Interviewer: A phenylalanine on one of the target's strands stands out, with side chains from two binder helices gathered around it. The target is a DUF1905 domain-containing protein from Microbacteriaceae, possibly just one domain of it, and the binder is a 70-residue minibinder.

Target sequence: MTGATHTFSAALWLWDFEGGTAWVFATLPERASDAIANVPRAPKPGFGSIRVDVILGGSRWSTSIFPDSKMGRYILPIKKAVRKAEGVDVDDTVEITVTTMD

Starting binder: ELRRLLRKIARYFPGNEEKAREVMREFYDWWESLGGNDDAFEEVLIALMLFLRDEGASYSEMKEFFKRFQ

The predicted pose of the binder on its target:
């Protein structure tokens, strides 16, 4: 099996830095995060990140989810182009489907 | 350009330049494994910011770090 699929709802939140860098994320729920973290994987570069295929509304793309050690959950970046295409932004709750690409 | 990025990273590992190089090599190798493009670089930057936070960088230090990528 090449990966597992997880569907969840999450509020979008902003990680902003002076100097023009800002990202918007959705946090994966604890159950999905734990399930993804518990799959045995060969070592590879990426500092614990996992490649995923993402569906949000009518948008589909590939990206990485990142382990956030403070939350104990994965976070998923939602690109500006996707946010514009789907008419969503910070503080909106969206339904997201991720499929791991191990 | 790797030397300039290395100098920026080394500021967050004072007295341990070898550690800074190891971290940079791993991020560079990862960026290449994702295709070495601008989208891949953004993913690498996210992971780098999380790494620096976990290594104890303050919000101010992280803001200074990322000024240089504008």
């Amino acid at each position: 099996m090449t990966g597992a699929t997880h569907t969840f709802s999450a509020a979008l939140w902003l990680w902003d830095f002076e100097g023009g860098t800002a990202w918007v994320f959705a946090t994966l729920p604890e159950r999905a995060s734990d399930a993804i973290a518990n799959v045995p994987r060969a070592p590879k570069p990426g500092f614990g990140s996992i490649r995923v295929d993402v569906i949000l509304g009518g948008s589909r793309w590939s990206t990485s989810i990142f382990p956030d050690s403070k939350m104990g959950r994965y976070i998923l970046p939602i690109k500006k182009a996707v946010r514009k295409a789907e008419g969503v932004d910070v503080d909106d709750t969206v339904e997201i489907t991720v499929t791991t690409m191990d | 350009e790797l030397r300039r990025l290395l100098r920026k990273i080394a500021r967050y590992f004072p007295g341990n330049e070898e550690k800074a190089r190891e971290v940079m090599r791993e991020f560079y190798d990862w960026w290449e494994s994702l295709g070495g493009n601008d989208d891949a670089f953004e993913e690498v930057l996210i992971a780098l910011m999380l790494f620096l936070r976990d290594e104890g960088a303050s919000y101010s230090e992280m803001k200074e770090f990322f000024k240089r990528f504008q």

How do they meet?

Designer: All structures and binding effects here come from calculation rather than experiment. That residue is the target's Phe66. The binder's helix 3 lies across it and the target's Trp15, Trp23 and Phe25. Helix 2 meets the target loop from Pro45 to Phe47, and helix 4 the loop from Phe17 to Thr21. Each trial edits the best binder so far, the parent sequence.

Interviewer: Does E43L+R53N+D54E give better affinity than the parent sequence?

Designer: No, poorer predicted affinity. These helix 3 edits remove salt bridges from the binder's Glu43 to the target's Arg51 and from its Arg53 to the target's Asp68. Asp54's hydrogen bond to the target's Ser69 goes too. Losing them together probably costs more than leucine's nonpolar contact returns.

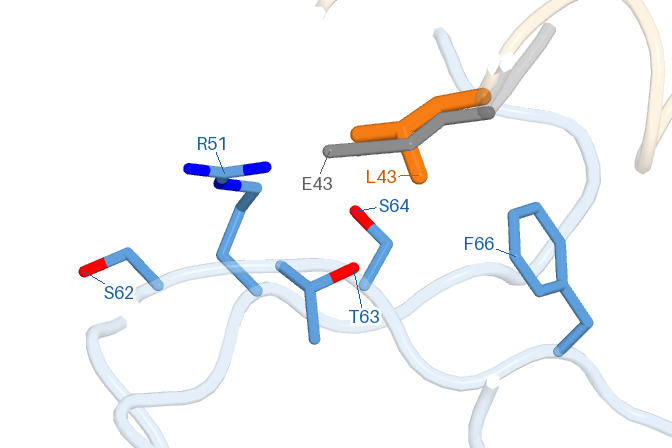
E43L near the target's Arg51, Ser64 and Phe66, with the old side chain gray, the new one orange and target residues blue. Dashes in these pictures mark polar contacts in a single prediction; the text counts only contacts that most of the models share.

Interviewer: What's the verdict on R53F+F66V?

Designer: Neutral. Predicted binding is about unchanged, so the parent sequence stays. The binder's Phe53 gives up the salt bridge but still rests against the target's Lys70. On helix 4, Val66 trades contact with the target's Trp23 for Phe17. Neither original side chain seems indispensable.

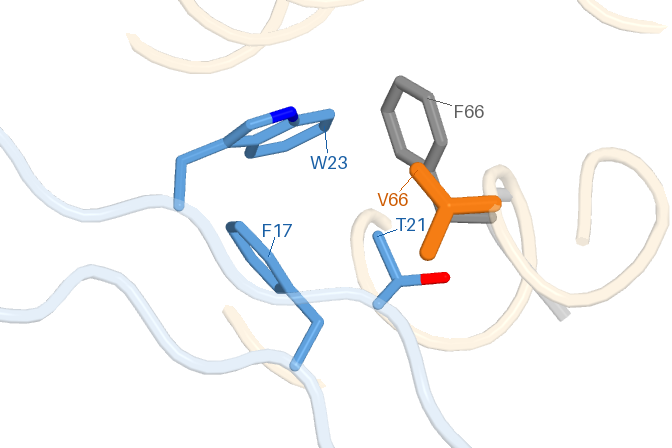
F66V with the target's Phe17, Thr21 and Trp23.

Interviewer: Is I46S+Q70R bad news for binding?

Designer: Yes, very bad news in the prediction, which finds no reliable bound arrangement. The binder's Ile46 sits among the target's Trp23, Phe25, Phe66 and Pro77, while its terminal Gln70 only grazes the target's Gly20. A small polar serine leaving that hydrophobic hollow unfilled is the likelier cause.

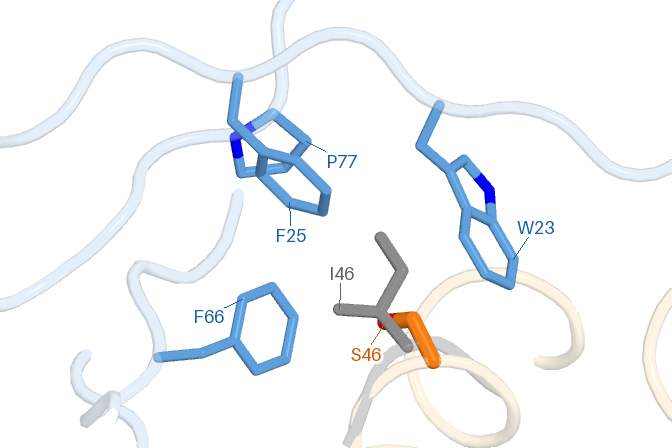
I46S, overlaid on the parent's pose, with the target's Trp23, Phe25, Phe66 and Pro77.

Interviewer: Does E43K+R53E improve affinity?

Designer: No, predicted affinity is far poorer, and the binder's placement is uncertain. Both edits reverse a charge. In the parent's pose, lysine would face the target's Arg51 and glutamate its Asp68, plausibly turning attraction into repulsion.

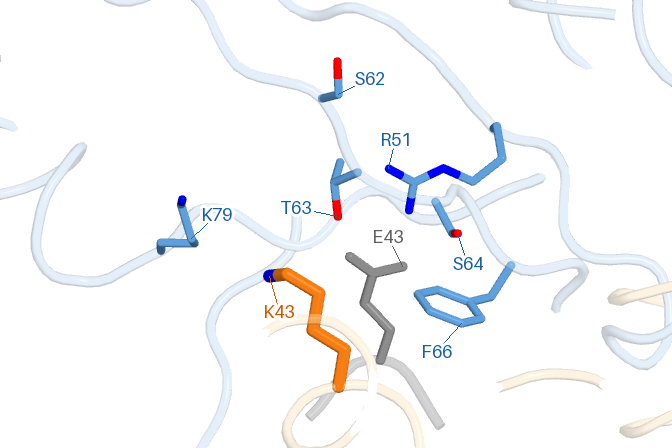
E43K, overlaid on the parent's pose, with the target's Arg51, Ser64, Phe66 and Lys79.

Interviewer: What's the verdict on E43T+K67E?

Designer: Neutral, with much the same predicted binding, and it isn't kept. The binder's Thr43 still touches the target's Phe66 but loses the bonds to Arg51 and Ser64. Its Lys67 only brushed the target's Gly19, and glutamate makes no lasting contact. The contacts don't explain this tolerance, but the Arg51 salt bridge appears dispensable here.

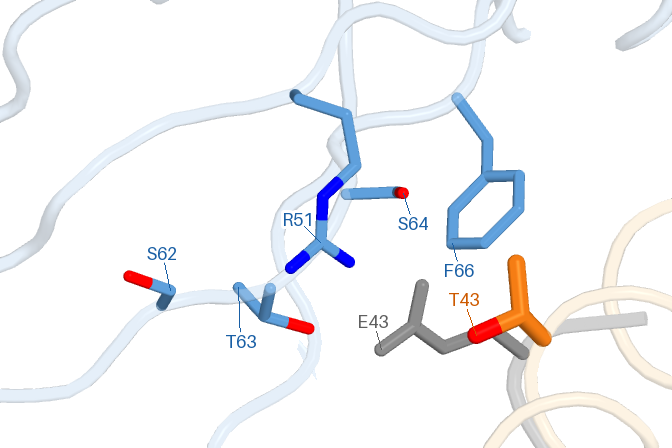
E43T with the target's Arg51, Thr63, Ser64 and Phe66.

Interviewer: Is F27Y+W30F+A47S bad news?

Designer: No, the prediction is good news, and this becomes the parent sequence. On helix 2, Tyr27 keeps contact with the target's Phe47. The smaller Phe30 holds the target's Pro45, Gly46 and Phe66 while releasing Phe47 and Ser49, and the binder's Asp29 now reaches Pro45. Ser47, like alanine, touches the target's Phe66. Helix 2 may settle better against the loop, though no edit can be credited alone.

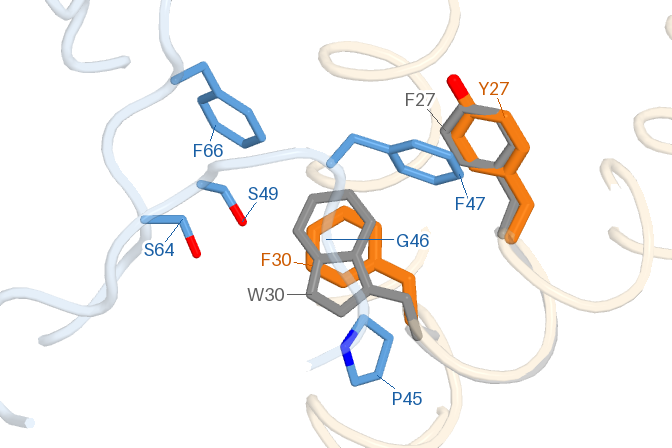
W30F and F27Y with the target's Pro45, Gly46, Phe47 and Phe66.

Interviewer: Does F30I+I46H+F66L give better affinity?

Designer: No, far poorer predicted affinity, with no trustworthy pose. The binder loses the ring facing the target's Pro45 and the ring beside its Thr21, while a polar histidine replaces isoleucine in the hydrophobic hollow. Histidine may be hard to bury there, but the blame can't be divided.

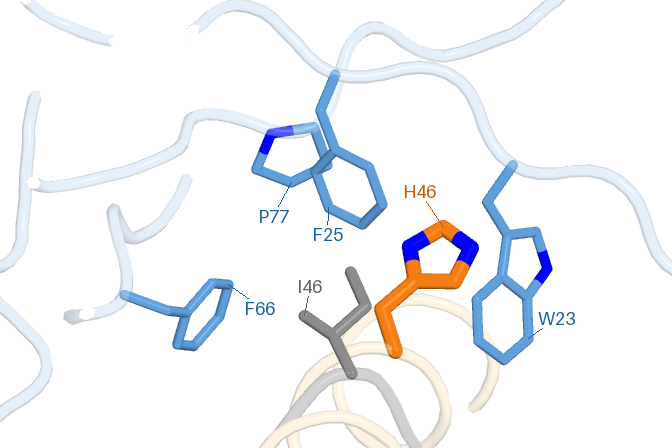
I46H with the target's Trp23, Phe25, Phe66 and Pro77.

Interviewer: Your verdict on L50I+R53H?

Designer: Unfavourable, with weaker predicted binding. The binder's Leu50 touches the target's Trp15, Phe66 and Ile75. Isoleucine, branched closer to the backbone, misses Ile75. His53 keeps the target's Trp15 but loses Asp68 and Lys70. Both side chains seem to fall short.

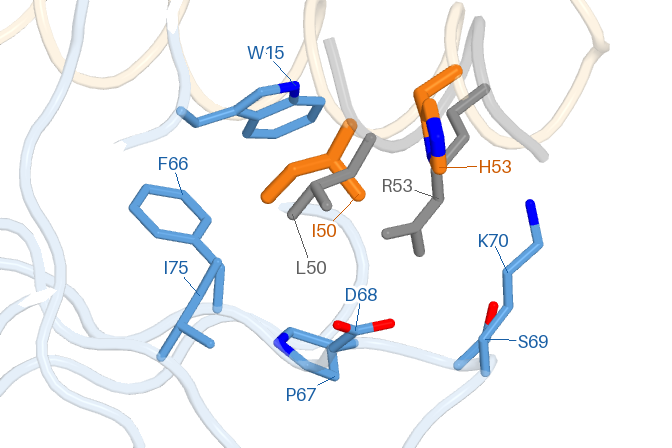
L50I and R53H with the target's Trp15, Phe66, Asp68, Lys70 and Ile75.

Interviewer: Is E26R+Y59R bad news for the binder?

Designer: No, it's good news for predicted binding, and both edits carry forward. The binder's Arg26 lies against the target's Phe47, as glutamate did. Tyr59 touched the target's Phe17 and hydrogen-bonded to the Asp16 backbone, whereas Arg59 only skims Asp16 and Glu18. Contacts don't explain the gain, though a positive charge may suit that acidic stretch.

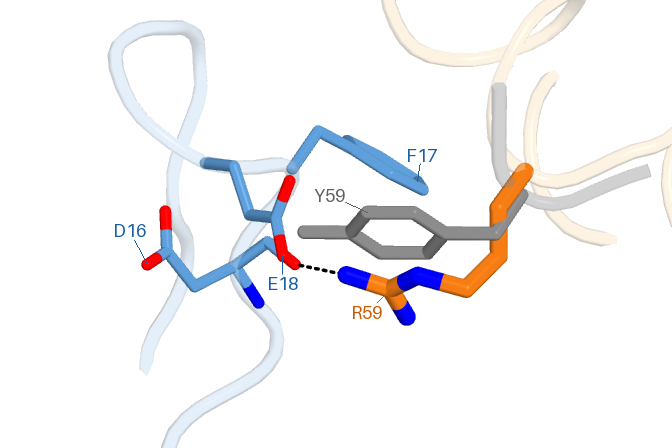
Y59R with the target's Asp16, Phe17 and Glu18.

Interviewer: Does E43S+S47A raise affinity?

Designer: No, predicted affinity falls. The binder's short Ser43 loses the salt bridge to the target's Arg51 and the hydrogen bonds to Ser64, and hardly reaches Phe66, which threonine still touched. Ala47 keeps serine's contact with that ring. Thinner packing at 43 may matter, though undoing A47S could contribute.

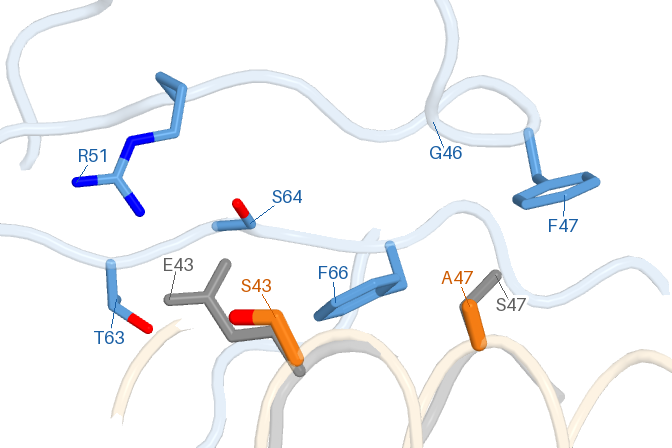
E43S and S47A with the target's Arg51, Ser64 and Phe66.

Interviewer: What's the verdict on R53E+F69Y?

Designer: Unfavourable: modelled binding weakens. The binder's Glu53 loses the bridge to the target's Asp68 and retains only glancing contact with Trp15 and Lys70. Neither ring at binder position 69 engages the target consistently. That points to the acid near Asp68, since an uncharged phenylalanine at 53 was tolerated.

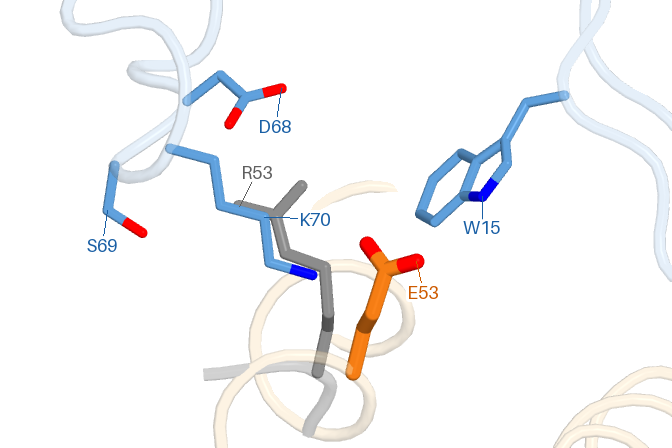
R53E with the target's Trp15, Asp68 and Lys70.

Interviewer: Is L50K+F69I bad news?

Designer: Yes, predicted binding is much weaker. The binder's Lys50 still touches the target's Trp15 and Phe66 and adds a hydrogen bond to the Pro67 backbone, but it loses Ile75. That bond probably can't repay putting a charge among hydrophobic residues. Ile69 stays off the target, though it could affect the binder's own fold.

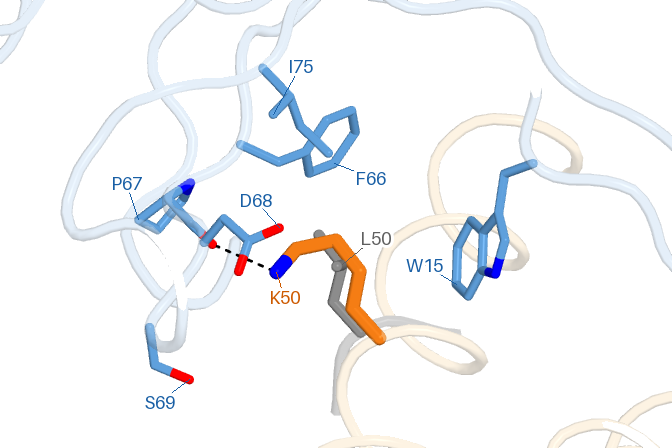
L50K with the target's Trp15, Phe66, Pro67 and Ile75.

Interviewer: Does Y27H+L50Y+K63E give better affinity?

Designer: No, poorer predicted affinity. The binder's His27 keeps the target's Phe47. Tyr50 hydrogen-bonds to the target's Asp68 but leaves Phe66. Glu63 touches the target's Phe17 instead of Glu18, losing lysine's hydrogen bond to that backbone. A bulky ring at 50 or another acid beside the acidic loop could be responsible.

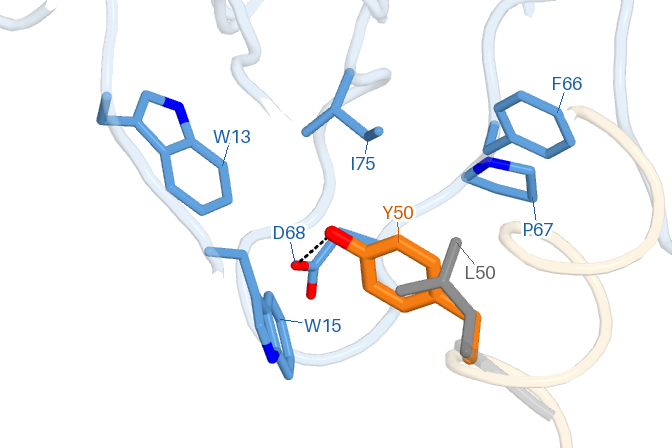
L50Y with the target's Trp15, Phe66, Asp68 and Ile75.

Interviewer: And the verdict on D29E+M62L?

Designer: Favourable: predicted binding improves, giving a new parent sequence. The binder's Leu62 meets the target's Phe17 as methionine did, Glu29 touches Pro45 more lightly than aspartate, and the binder's Phe51 gains the target's Phe47. These shifts explain little. Both new residues favor helices, so they may steady the binder.

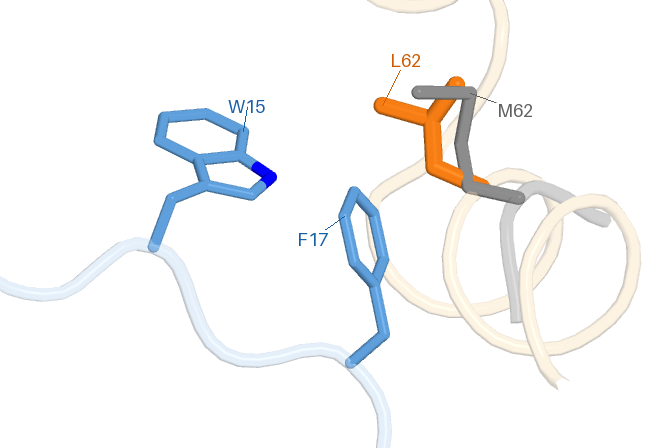
M62L with the target's Trp15 and Phe17.

Interviewer: Is E1Q+I46Y+R68D bad news?

Designer: No, it's predicted good news, and all three edits stay. Binder positions 1 and 68 have no lasting target contact before or after. Tyr46 meets the target's Trp23, Phe25, Phe66 and Pro77, as isoleucine did, and its ring probably fills the hollow better, although it isn't tested alone. Nearby, the binder's Glu42 leaves the target's Trp23 for a salt bridge with Lys79.

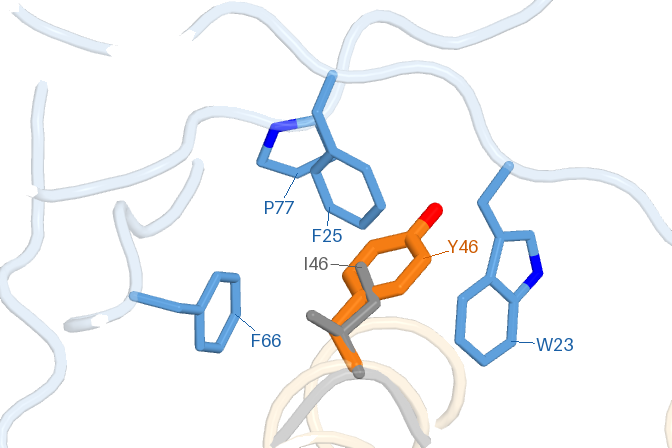
I46Y with the target's Trp23, Phe25, Phe66 and Pro77.

Interviewer: Does Y46W+F66Q improve affinity?

Designer: No, computed affinity is far poorer. The binder's Trp46 keeps tyrosine's neighbours and also reaches the target's Lys79, while Gln66 touches the target's Trp23 instead of Phe17. Tryptophan may overfill the hollow, or glutamine may be too polar for this aromatic edge.

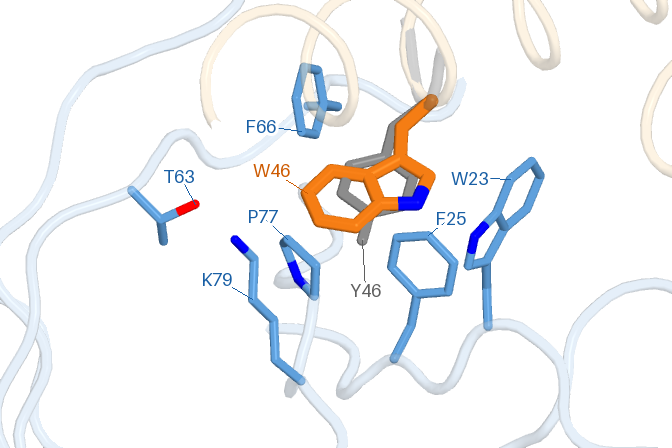
Y46W with the target's Trp23, Phe25, Phe66, Pro77 and Lys79.

Interviewer: What's the verdict on E29L+L45F+F66K?

Designer: Strongly unfavourable, with much weaker predicted binding. The binder's Leu29 and Phe45 keep their predecessors' partners, the target's Pro45 and Trp23. Lys66 retains the target's Phe17 and adds Trp23 and a hydrogen bond to the Thr21 backbone. Contacts alone don't explain the drop. A charge between those rings, or crowding at 45, might.

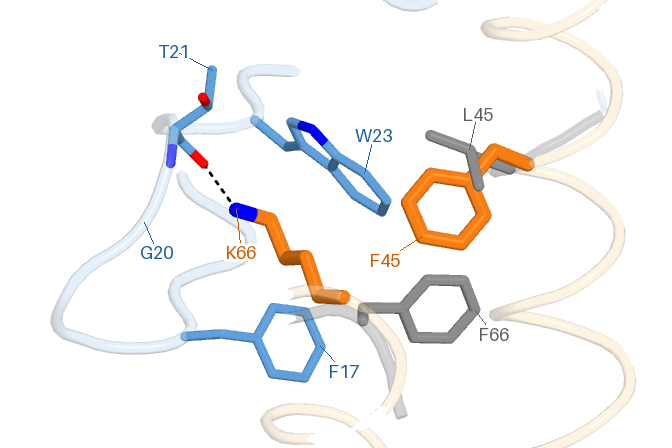
F66K and L45F with the target's Phe17, Thr21 and Trp23.

Interviewer: Which design comes out best overall?

Designer: The one combining F27Y+W30F+A47S, E26R+Y59R, D29E+M62L and E1Q+I46Y+R68D. Its interface is modelled with confidence, and its predicted binding is far better than at the start.

Final binder: QLRRLLRKIARYFPGNEEKAREVMRRYYEFWESLGGNDDAFEEVLYSLMLFLRDEGASRSELKEFFKDFQ

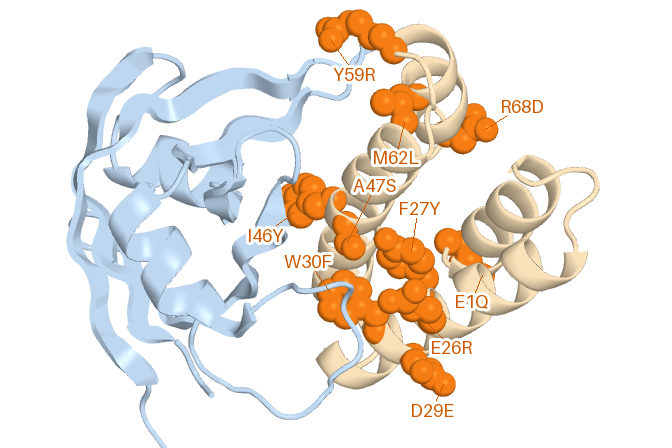
The final complex, with the target pale blue, the binder pale orange and side chains that differ from the start as orange spheres.

Interviewer: So what does this target want from a binder?

Designer: The predictions favor a hydrophobic core on helix 3: tyrosine at 46 among the target's Trp23, Phe25, Phe66 and Pro77, and leucine at 50 against its Trp15 and Ile75. They favor aromatic rings at binder positions 27 and 30 beside the target's Pro45 loop, and a nonpolar residue at 66 near its Phe17.

At the rim, the favored binder has matching charges: Glu43 for the target's Arg51, Glu42 for Lys79, Arg53 for Asp68, and Arg59 and Lys63 by Asp16 and Glu18. Individual salt bridges can sometimes be spared.

Since the edits came in groups, the cautions are inferences. The predictions argue against reversing the charges at binder positions 43 and 53, placing serine, histidine or tryptophan at 46, replacing Leu50, or putting glutamine or lysine at 66.